Substitutions in a nanobody against a Bacteroidota SRPBCC domain-containing protein

Target sequence: MFQIFHDVDIKASASDIYKMITTEEGLNIWWTTKSSGTPQINQQYNFYFTDDYDWYARVIDCETDKFINFKLEKADKDWISTSLKFEIIPKDTTTNMLRFEHIGWKQANDHFRRTNFCWGQYLAIMKKWLEK

Starting nanobody sequence: QVQLQESGGGLVQAGGSLRLSCAASGRNFHKFEMGWYRQAPGKERELVATIFGETFIFYADSVRGRFTIARDNAKNTVYLQMNSLNPEDTAVYYCNANLPMFVARNGPNYWGQGTQVTVSS

In silico complex, binder last:
Amino acid sequence: MFQIFHDVDIKASASDIYKMITTEEGLNIWWTTKSSGTPQINQQYNFYFTDDYDWYARVIDCETDKFINFKLEKADKDWISTSLKFEIIPKDTTTNMLRFEHIGWKQANDHFRRTNFCWGQYLAIMKKWLEK
Amino acid sequence: QVQLQESGGGLVQAGGSLRLSCAASGRNFHKFEMGWYRQAPGKERELVATIFGETFIFYADSVRGRFTIARDNAKNTVYLQMNSLNPEDTAVYYCNANLPMFVARNGPNYWGQGTQVTVSS
């Protein structure tokens, strides 16, 4: 099994970071074109990008302002076995570290390598939005 | 559902400058990778420049040092400043928007209709 890891320091509150990851408005700012979902265990999120990339994930664990773990249920073939984990870790009074993991990849194929770079790019968009 | 409209093309003398603009419709412009491509008659469409976020910028070797890509997320617009133009820069210039991250390397793509740039001697 292969994994993607990104740690990103963000000068924003844990609550603001959590909202970016868990709300329709937040997700649509940095990642999805459209989305829906509620951060409660066993609830399903929609991550819509285009009609051909209309994805779904289930919340398998979460705690407000601390973390959320999504398991992909409909996505690209090599994403379906994977989970997205976001954890918010306090660093100091103004800064939280967002610990991101994309776990359960069966192969470190070209798509895995591309996805690793793209996650870095998208998380940078979230950081910049929150720190403006 | 992104629609792209290029403007700013035209006729210019060698050594001159032009600034191309590409207005995008649709939401969340800032999360797209934006790019400029060009196609001269009888040639394949080629990449000119791309920008993702504010800092992930790429230029083709043929334009490095002469062209500058920039984006204004508040106006949903990407620009191509073209300096020191020469006749080899004559082409139709196309704006592109894409969402990188998907299985296909060409993921979801949106193209404008193109704007003609003609550089005379």
């Amino acid at each position: 099994m292969f994994q993607i890891f990104h740690d990103v320091d963000i000068k924003a509150s844990a609550s603001d970071i959590y909202k970016m990851i868990t709300t329709e408005e937040g997700l649509n700012i940095w990642w999805t074109t459209k989305s829906s979902g509620t951060p409660q265990i066993n609830q399903q999120y929609n991550f819509y990008f285009t009609d051909d990339y209309d994805w779904y994930a289930r919340v398998i664990d979460c705690e407000t302002d601390k973390f959320i773990n999504f398991k992909l249920e409909k996505a690209d073939k090599d994403w379906i076995s994977t989970s997205l984990k976001f954890e918010i870790i306090p660093k100091d009074t103004t800064t939280n570290m967002l610990r991101f993991e994309h776990i359960g990849w069966k192969q470190a194929n070209d798509h895995f390598r591309r996805t690793n770079f793209c996650w870095g790019q998208y998380l940078a968009i979230m950081k910049k939005w929150l720190e403006k | 559902q992104v629609q792209l409209q290029e403007s700013g093309g035209g006729l210019v003398q060698a050594g001159g400058s032009l600034r191309l603009s590409c207005a995008a419709s649709g939401r969340n412009f800032h999360k797209f990778e934006m790019g400029w491509y060009r196609q001269a008659p009888g040639k394949e469409r080629e990449l000119v420049a791309t920008i993702f976020g504010e800092t992930f910028i790429f230029y083709a070797d043929s334009v490095r040092g002469r062209f500058t890509i920039a984006r204004d997320n508040a106006k949903n617009t990407v620009y191509l400043q073209m300096n020191s133009l020469n006749p080899e820069d004559t082409a139709v210039y196309y704006c592109n928007a894409n969402l990188p991250m998907f299985v296909a390397r060409n993921g979801p793509n949106y193209w404008g209709q193109g704007t003609q740039v003609t550089v005379s001697s």

The site was a largely helical surface, rich in aromatics. In the starting model, nanobody Met101 in CDR3 sat in a pocket formed by target Trp31, Trp79, Cys118, Trp119 and Tyr122, while nanobody Phe102 covered an adjacent patch of target Phe49, Tyr53 and Trp55. CDR1 lay along target residues 28 to 32, and CDR2 met the target helix bearing Gln121, Ile125 and Lys128.

All structures were computed, and the outcomes reflect predictions about the interface, with no affinity measured. Numbering is sequential along each chain, rather than by an antibody scheme. Every substitution was in the nanobody, and each mutant was compared with the parent, the best design up to that point.

Leu99Ile+Pro100Thr was predicted to impair binding. In the parent, these CDR3 residues made modest contacts: Leu99 grazed target Thr33, Phe49 and Tyr122, and Pro100 touched target Cys118. The mutant could not be placed reliably. Exchanging a rigid proline and a leucine for beta-branched residues may have reshaped the loop just ahead of Met101.

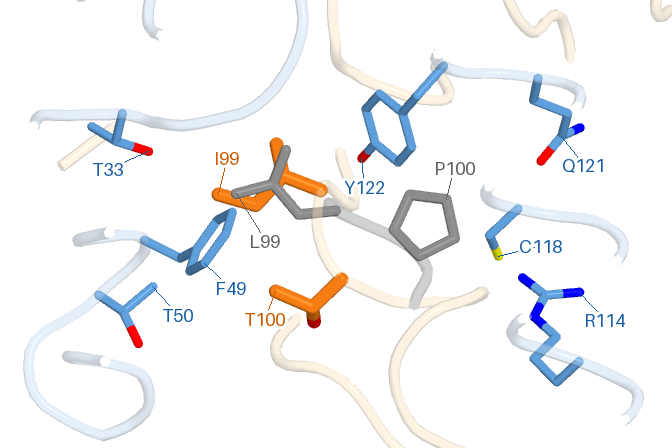
Leu99Ile+Pro100Thr laid onto the parent's pose near target Phe49, Cys118 and Tyr122, with old side chains gray, new ones orange and target residues blue. Here and below, any dashes link polar atoms that lie close in one sampled model; only those that persist from model to model count as bonds in the text.

Pro108Ile+Tyr110Val ranked lower than the parent. Pro108 had rested against target Thr50 and Tyr53, whereas Tyr110 had no consistent partner. The mutant's placement was uncertain, so contacts could not show which CDR3 substitution mattered.

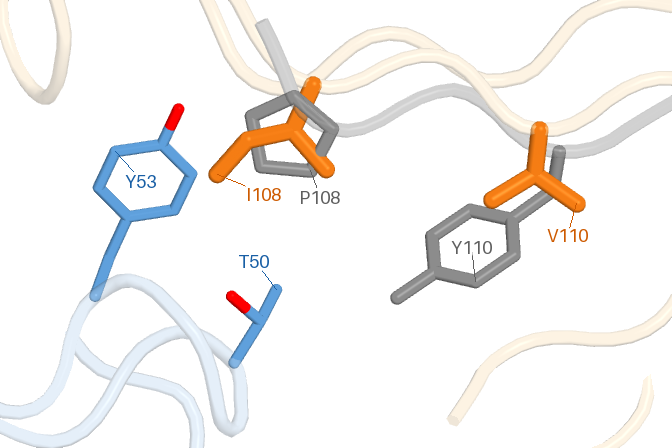
Pro108Ile+Tyr110Val with target Thr50 and Tyr53.

Lys31Asn+Phe56Tyr+Pro108Ala was expected to enhance affinity greatly, and became the parent. In CDR1, Lys31 had lain against target Trp30 and Trp31 and hydrogen-bonded to the Thr32 backbone. Asn31 instead bonded to target Thr33 and the Trp31 backbone, and through its own backbone to Tyr122. A short amide, able to donate and accept hydrogen bonds, plausibly suited this polar edge. In CDR2, Tyr56 met target Ala124 and Ile125 where Phe56 had met Gln121, and in CDR3 Ala108 retained target Tyr53. The gain came despite a lost salt bridge from nanobody Glu54 to target Lys128, and could not be assigned to one substitution.

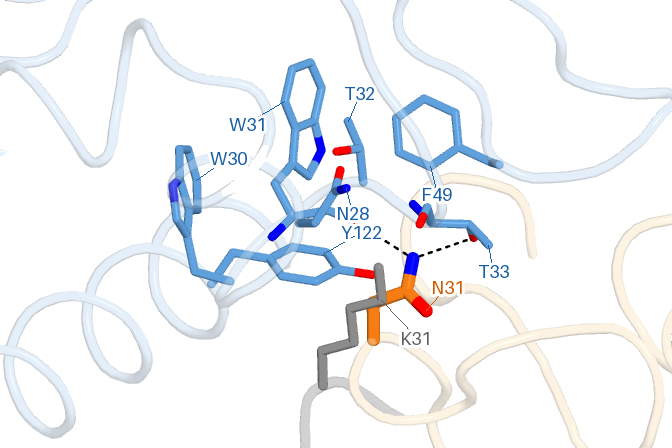
Lys31Asn with target Trp31, Thr32, Thr33 and Tyr122.

With Phe102Met, predicted binding was improved, and the substitution was carried forward. Phe102 had covered the aromatic patch, but Met102 entered the pocket, touching target Trp31, Trp79, Thr115, Cys118, Trp119 and Tyr122 and making a backbone hydrogen bond to His111. Nanobody Met101 withdrew from the pocket, and Val103 took over the patch. CDR3 had in effect slid by one residue, probably because a flexible, sulfur-containing side chain fitted well among the tryptophans. Nanobody Glu54 also gained a salt bridge to target Lys132.

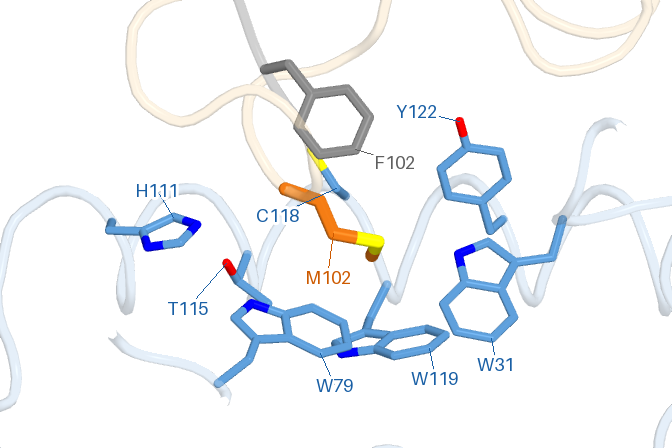
Phe102Met, with the old binder laid onto the new pose, among target Trp31, Trp79, Cys118 and Trp119.

His30Phe+Tyr56Phe ranked higher and became the next parent. In CDR1, His30 had hydrogen-bonded to the backbone of target Asn28 and Thr32; Phe30 traded those bonds for nonpolar contact with Ile29. The restored Phe56 kept target Gln121 and Ala124 and also reached Ile125. Both substitutions put plain aromatic rings against aliphatic surface, so either could have helped.

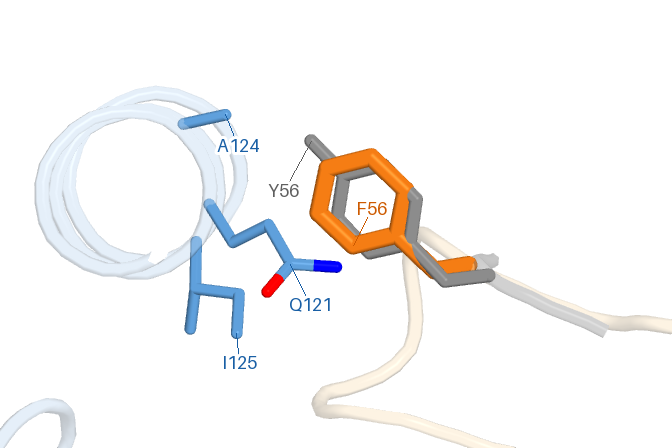
Tyr56Phe with target Gln121, Ala124 and Ile125.

Asn31Met+Phe56Arg+Ala104Met was predicted to impair binding severely. No dependable complex emerged. The substitutions removed the amide that had bonded to target Trp31 and Thr33, put a charge where Phe56 had met target Ala124 and Ile125, and enlarged a small CDR3 residue lying against target Tyr53. Any of these might have been costly.

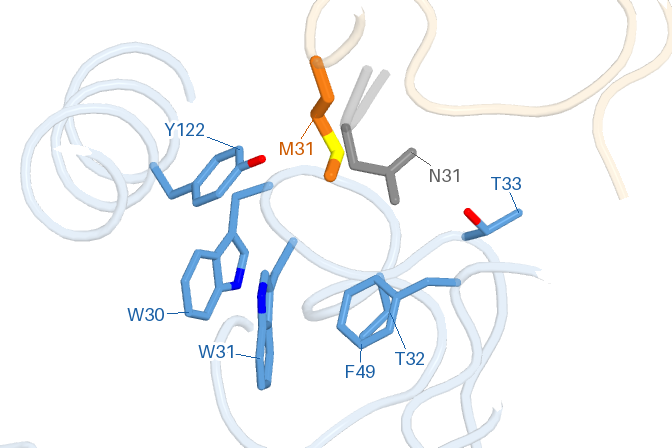
Asn31Met with target Trp31, Thr33 and Tyr122.

For Arg27Asn+Phe29Asp+Tyr110Val, predicted binding was sharply reduced. Asn27 touched target Thr33 where Arg27 had touched Lys34. Asp29 met target Asn28, replacing a faint Phe29 contact with Thr33, and Val110 lost the slight contact of Tyr110 with target Thr50. The larger effect may have been indirect: nanobody Phe30 left target Ile29, and nanobody Asn31 exchanged its bonds to target Trp31 and Thr33 for others, suggesting a rearranged CDR1.

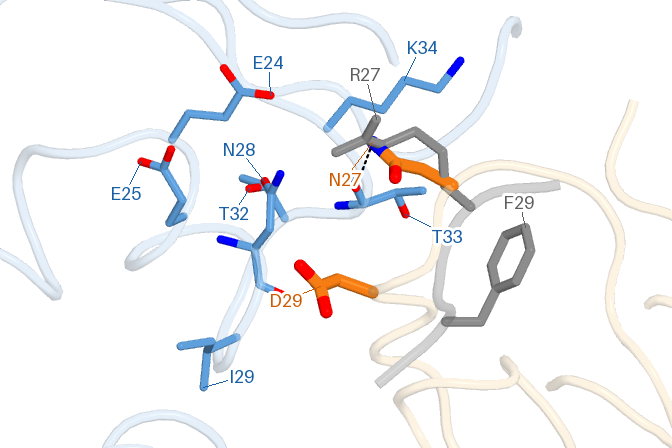
Arg27Asn+Phe29Asp with target Asn28, Thr33 and Lys34.

Arg105Thr was expected to reduce affinity. Arg105 in CDR3 had lain against target His111 and formed salt bridges with Asp76 and Asp78, despite the like charge of nearby Lys77. Thr105 made no lasting contact, presumably being too short to reach this acidic rim, and it had no charge to offer. Nanobody Met102 also lost touch with target Trp31.

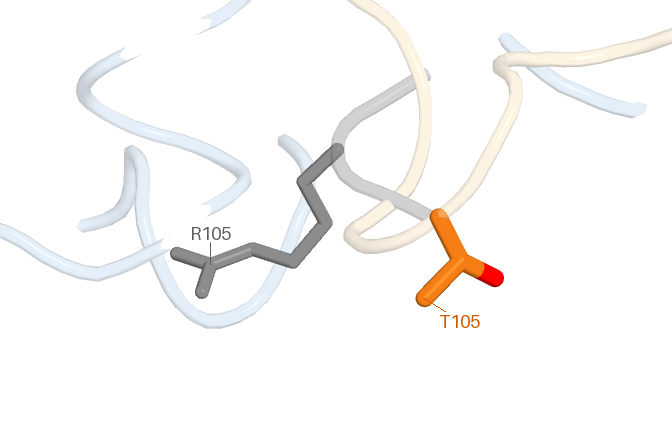
Arg105Thr, with the old binder laid onto the new pose and no target residue near enough to draw.

Phe56Tyr+Val103Leu ranked far lower. Tyr56 only brushed target Gln121 and Ala124, without the Ile125 contact of Phe56. Leu103 covered the same aromatic patch as Val103, but nanobody Leu99 lost target Phe49. The larger side chain may have crowded the patch, although these modest contact changes did not fully explain so large a drop.

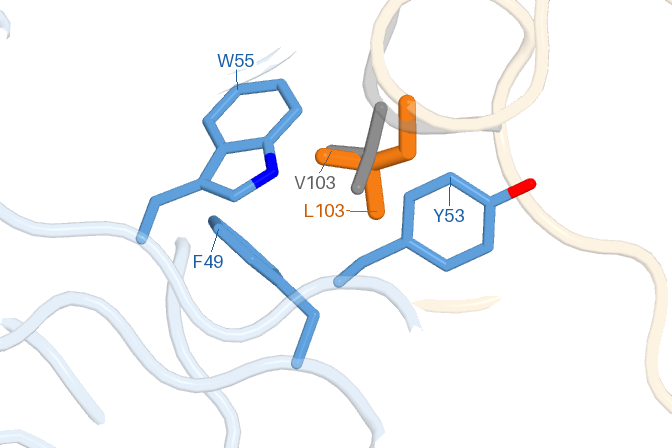
Val103Leu with target Phe49, Tyr53 and Trp55.

Phe29Gln+Asn31Thr+Tyr110Gln left predicted binding essentially unchanged, and the parent was retained. Thr31 preserved the hydrogen bonds of Asn31 to target Trp31, Thr33 and Tyr122 and added one to the Thr32 backbone, suggesting that another small polar residue could serve here. Gln29 met target Asn28 instead of grazing Thr33, and Gln110 skimmed target Thr50 as Tyr110 had.

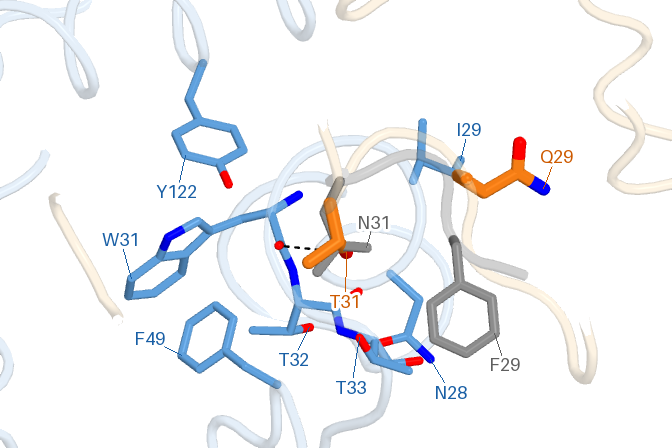
Phe29Gln+Asn31Thr with target Asn28, Trp31, Thr32 and Thr33.

The reversion Met102Phe was predicted to impair binding greatly. Phe102 returned to the aromatic patch, and nanobody Met101 moved back against target Trp79, Cys118 and Trp119. Nanobody Leu99 lost target Tyr53, and nanobody Pro100 lost target Tyr122. The pocket held a methionine either way, so the advantage of Met102 seemed to lie in how it positioned the whole loop.

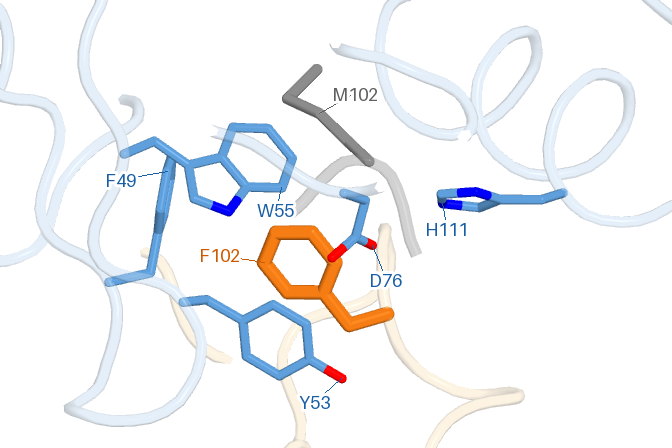
Met102Phe, with the old binder laid onto the new pose, beside target Phe49, Tyr53 and Trp55.

A large reduction in affinity was expected for Leu99Asp+Val103Thr. Both original residues had contacted target Phe49 and Tyr53, with Val103 also reaching Trp55. The mutant had no reliable placement. Burying a carboxylate and a hydroxyl against these rings would probably cost hydration with little in return.

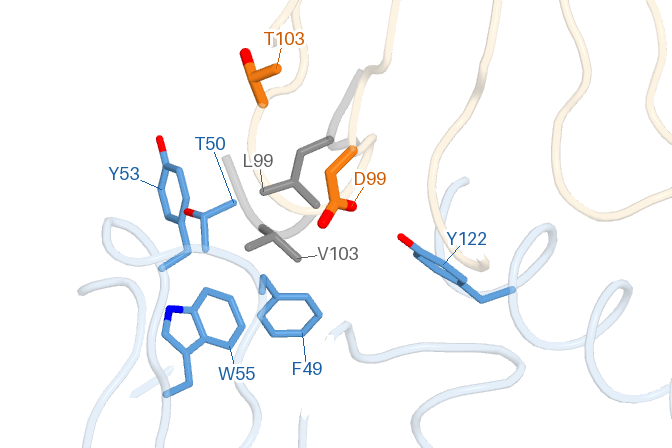
Leu99Asp+Val103Thr laid onto the parent's pose near target Phe49, Tyr53 and Trp55.

Phe56Tyr+Met102Phe+Val103Ala ranked well below the parent, by a large margin. The nanobody shifted on the target. Phe102 again took the aromatic patch instead of the pocket, while Ala103 moved off the patch to target Asp76, His111 and Arg114. Tyr56 met target Phe117 in place of Gln121, Ala124 and Ile125, and nanobody Asn31 lost its bond to target Thr33. The reversion at 102, damaging alone, might have been sufficient.

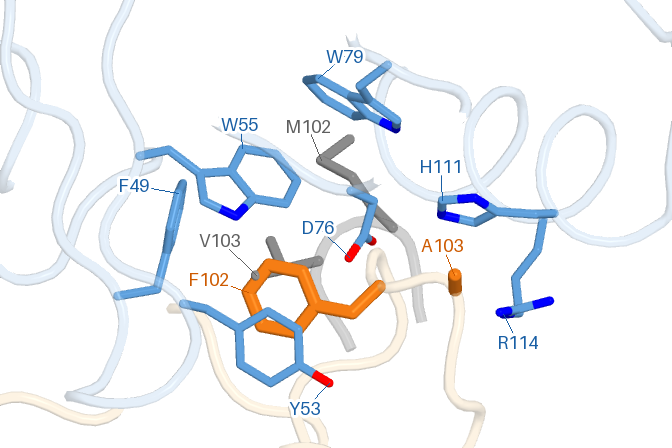
Met102Phe+Val103Ala with target Phe49, Tyr53, Trp55, Asp76 and His111.

With Asn31Leu+Ala108Phe, predicted binding was greatly reduced. Leu31 lay along target residues 30 to 33 and kept the backbone bond to Tyr122, but could not reproduce the side-chain hydrogen bonds of Asn31. Phe108 found no steady partner, whereas Ala108 had grazed target Tyr53. Nanobody Phe56 also lost target Ile125. Nonpolar contact appeared a poor replacement for the bonds at 31, though Phe108 may have contributed.

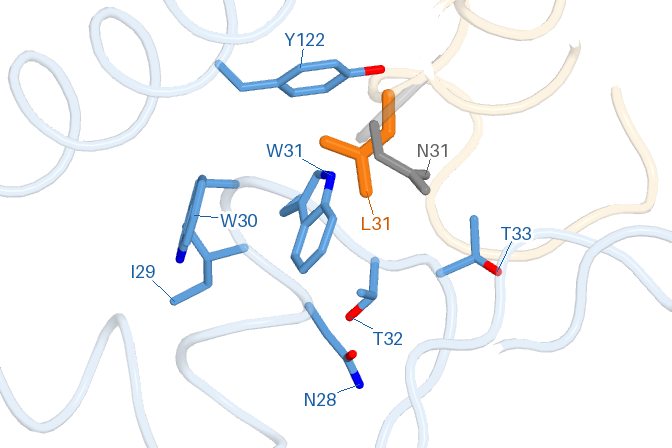
Asn31Leu with target Trp30, Trp31, Thr32 and Thr33.

Phe56Tyr+Val103Ile+Arg105Gln ranked lower. Tyr56 again lacked target Ile125, while Ile103 retained the aromatic contacts of Val103. Gln105 hydrogen-bonded to target Asp76, Asp78 and His111, but as a neutral residue it could not keep the salt bridges of Arg105. Either loss could have accounted for the result.

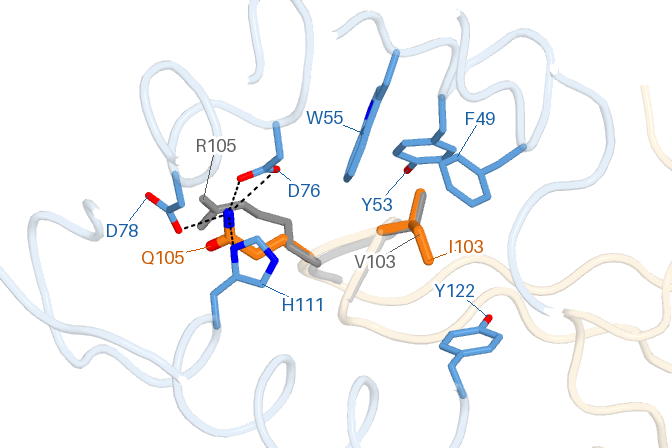
Val103Ile+Arg105Gln with target Phe49, Tyr53, Trp55, Asp76, Asp78 and His111.

Met101Glu+Met102Ile+Tyr110Ser was predicted to impair binding substantially, by a wide margin. Met101 had touched target Arg114, Met102 had filled the pocket, and Tyr110 had only skimmed target Thr50. The mutant could not be positioned with confidence. Branched isoleucine may have fitted the pocket poorly, with glutamate adding a charge at its entrance.

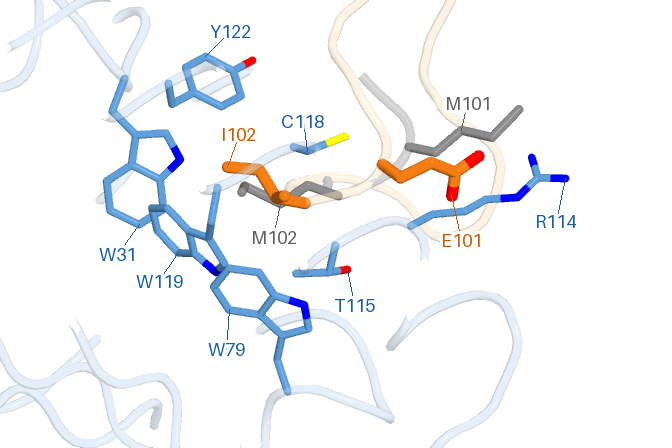
Met101Glu+Met102Ile with target Trp79, Arg114, Cys118 and Trp119.

The best design overall was the parent established by His30Phe+Tyr56Phe. It differed from the start by His30Phe+Lys31Asn+Phe102Met+Pro108Ala, ranked far higher, and had a confidently predicted interface.

Final nanobody sequence: QVQLQESGGGLVQAGGSLRLSCAASGRNFFNFEMGWYRQAPGKERELVATIFGETFIFYADSVRGRFTIARDNAKNTVYLQMNSLNPEDTAVYYCNANLPMMVARNGANYWGQGTQVTVSS

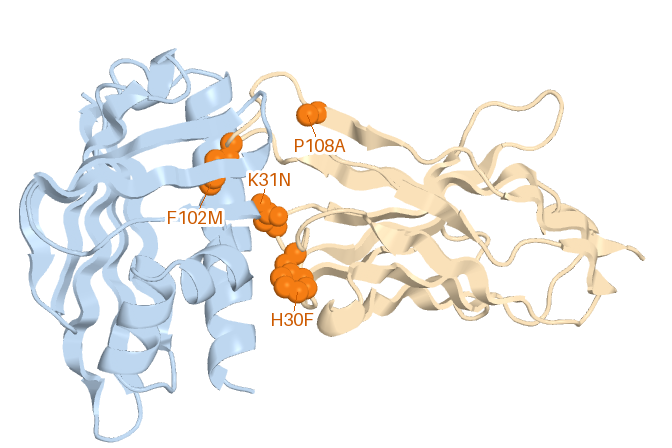
The final complex, with the target pale blue, the nanobody pale orange and side chains differing from the start as orange spheres.

For this target, the predictions favored a CDR3 with methionine at 102 in the tryptophan-lined pocket, nonpolar Leu99 and Val103 on the aromatic patch, and arginine at 105 reaching target Asp76 and Asp78. Positions 102 and 105 had the firmest support, having been changed alone. From combined substitutions, the predictions also favored a small hydrogen-bonding residue, asparagine or threonine, at 31, and phenylalanines at 30 and 56 against target Ile29 and Ile125. They argued against phenylalanine at 102 and a short, neutral residue at 105, and, less directly, against polar residues on the aromatic patch, nonpolar residues at 31 and bulky ones at 108.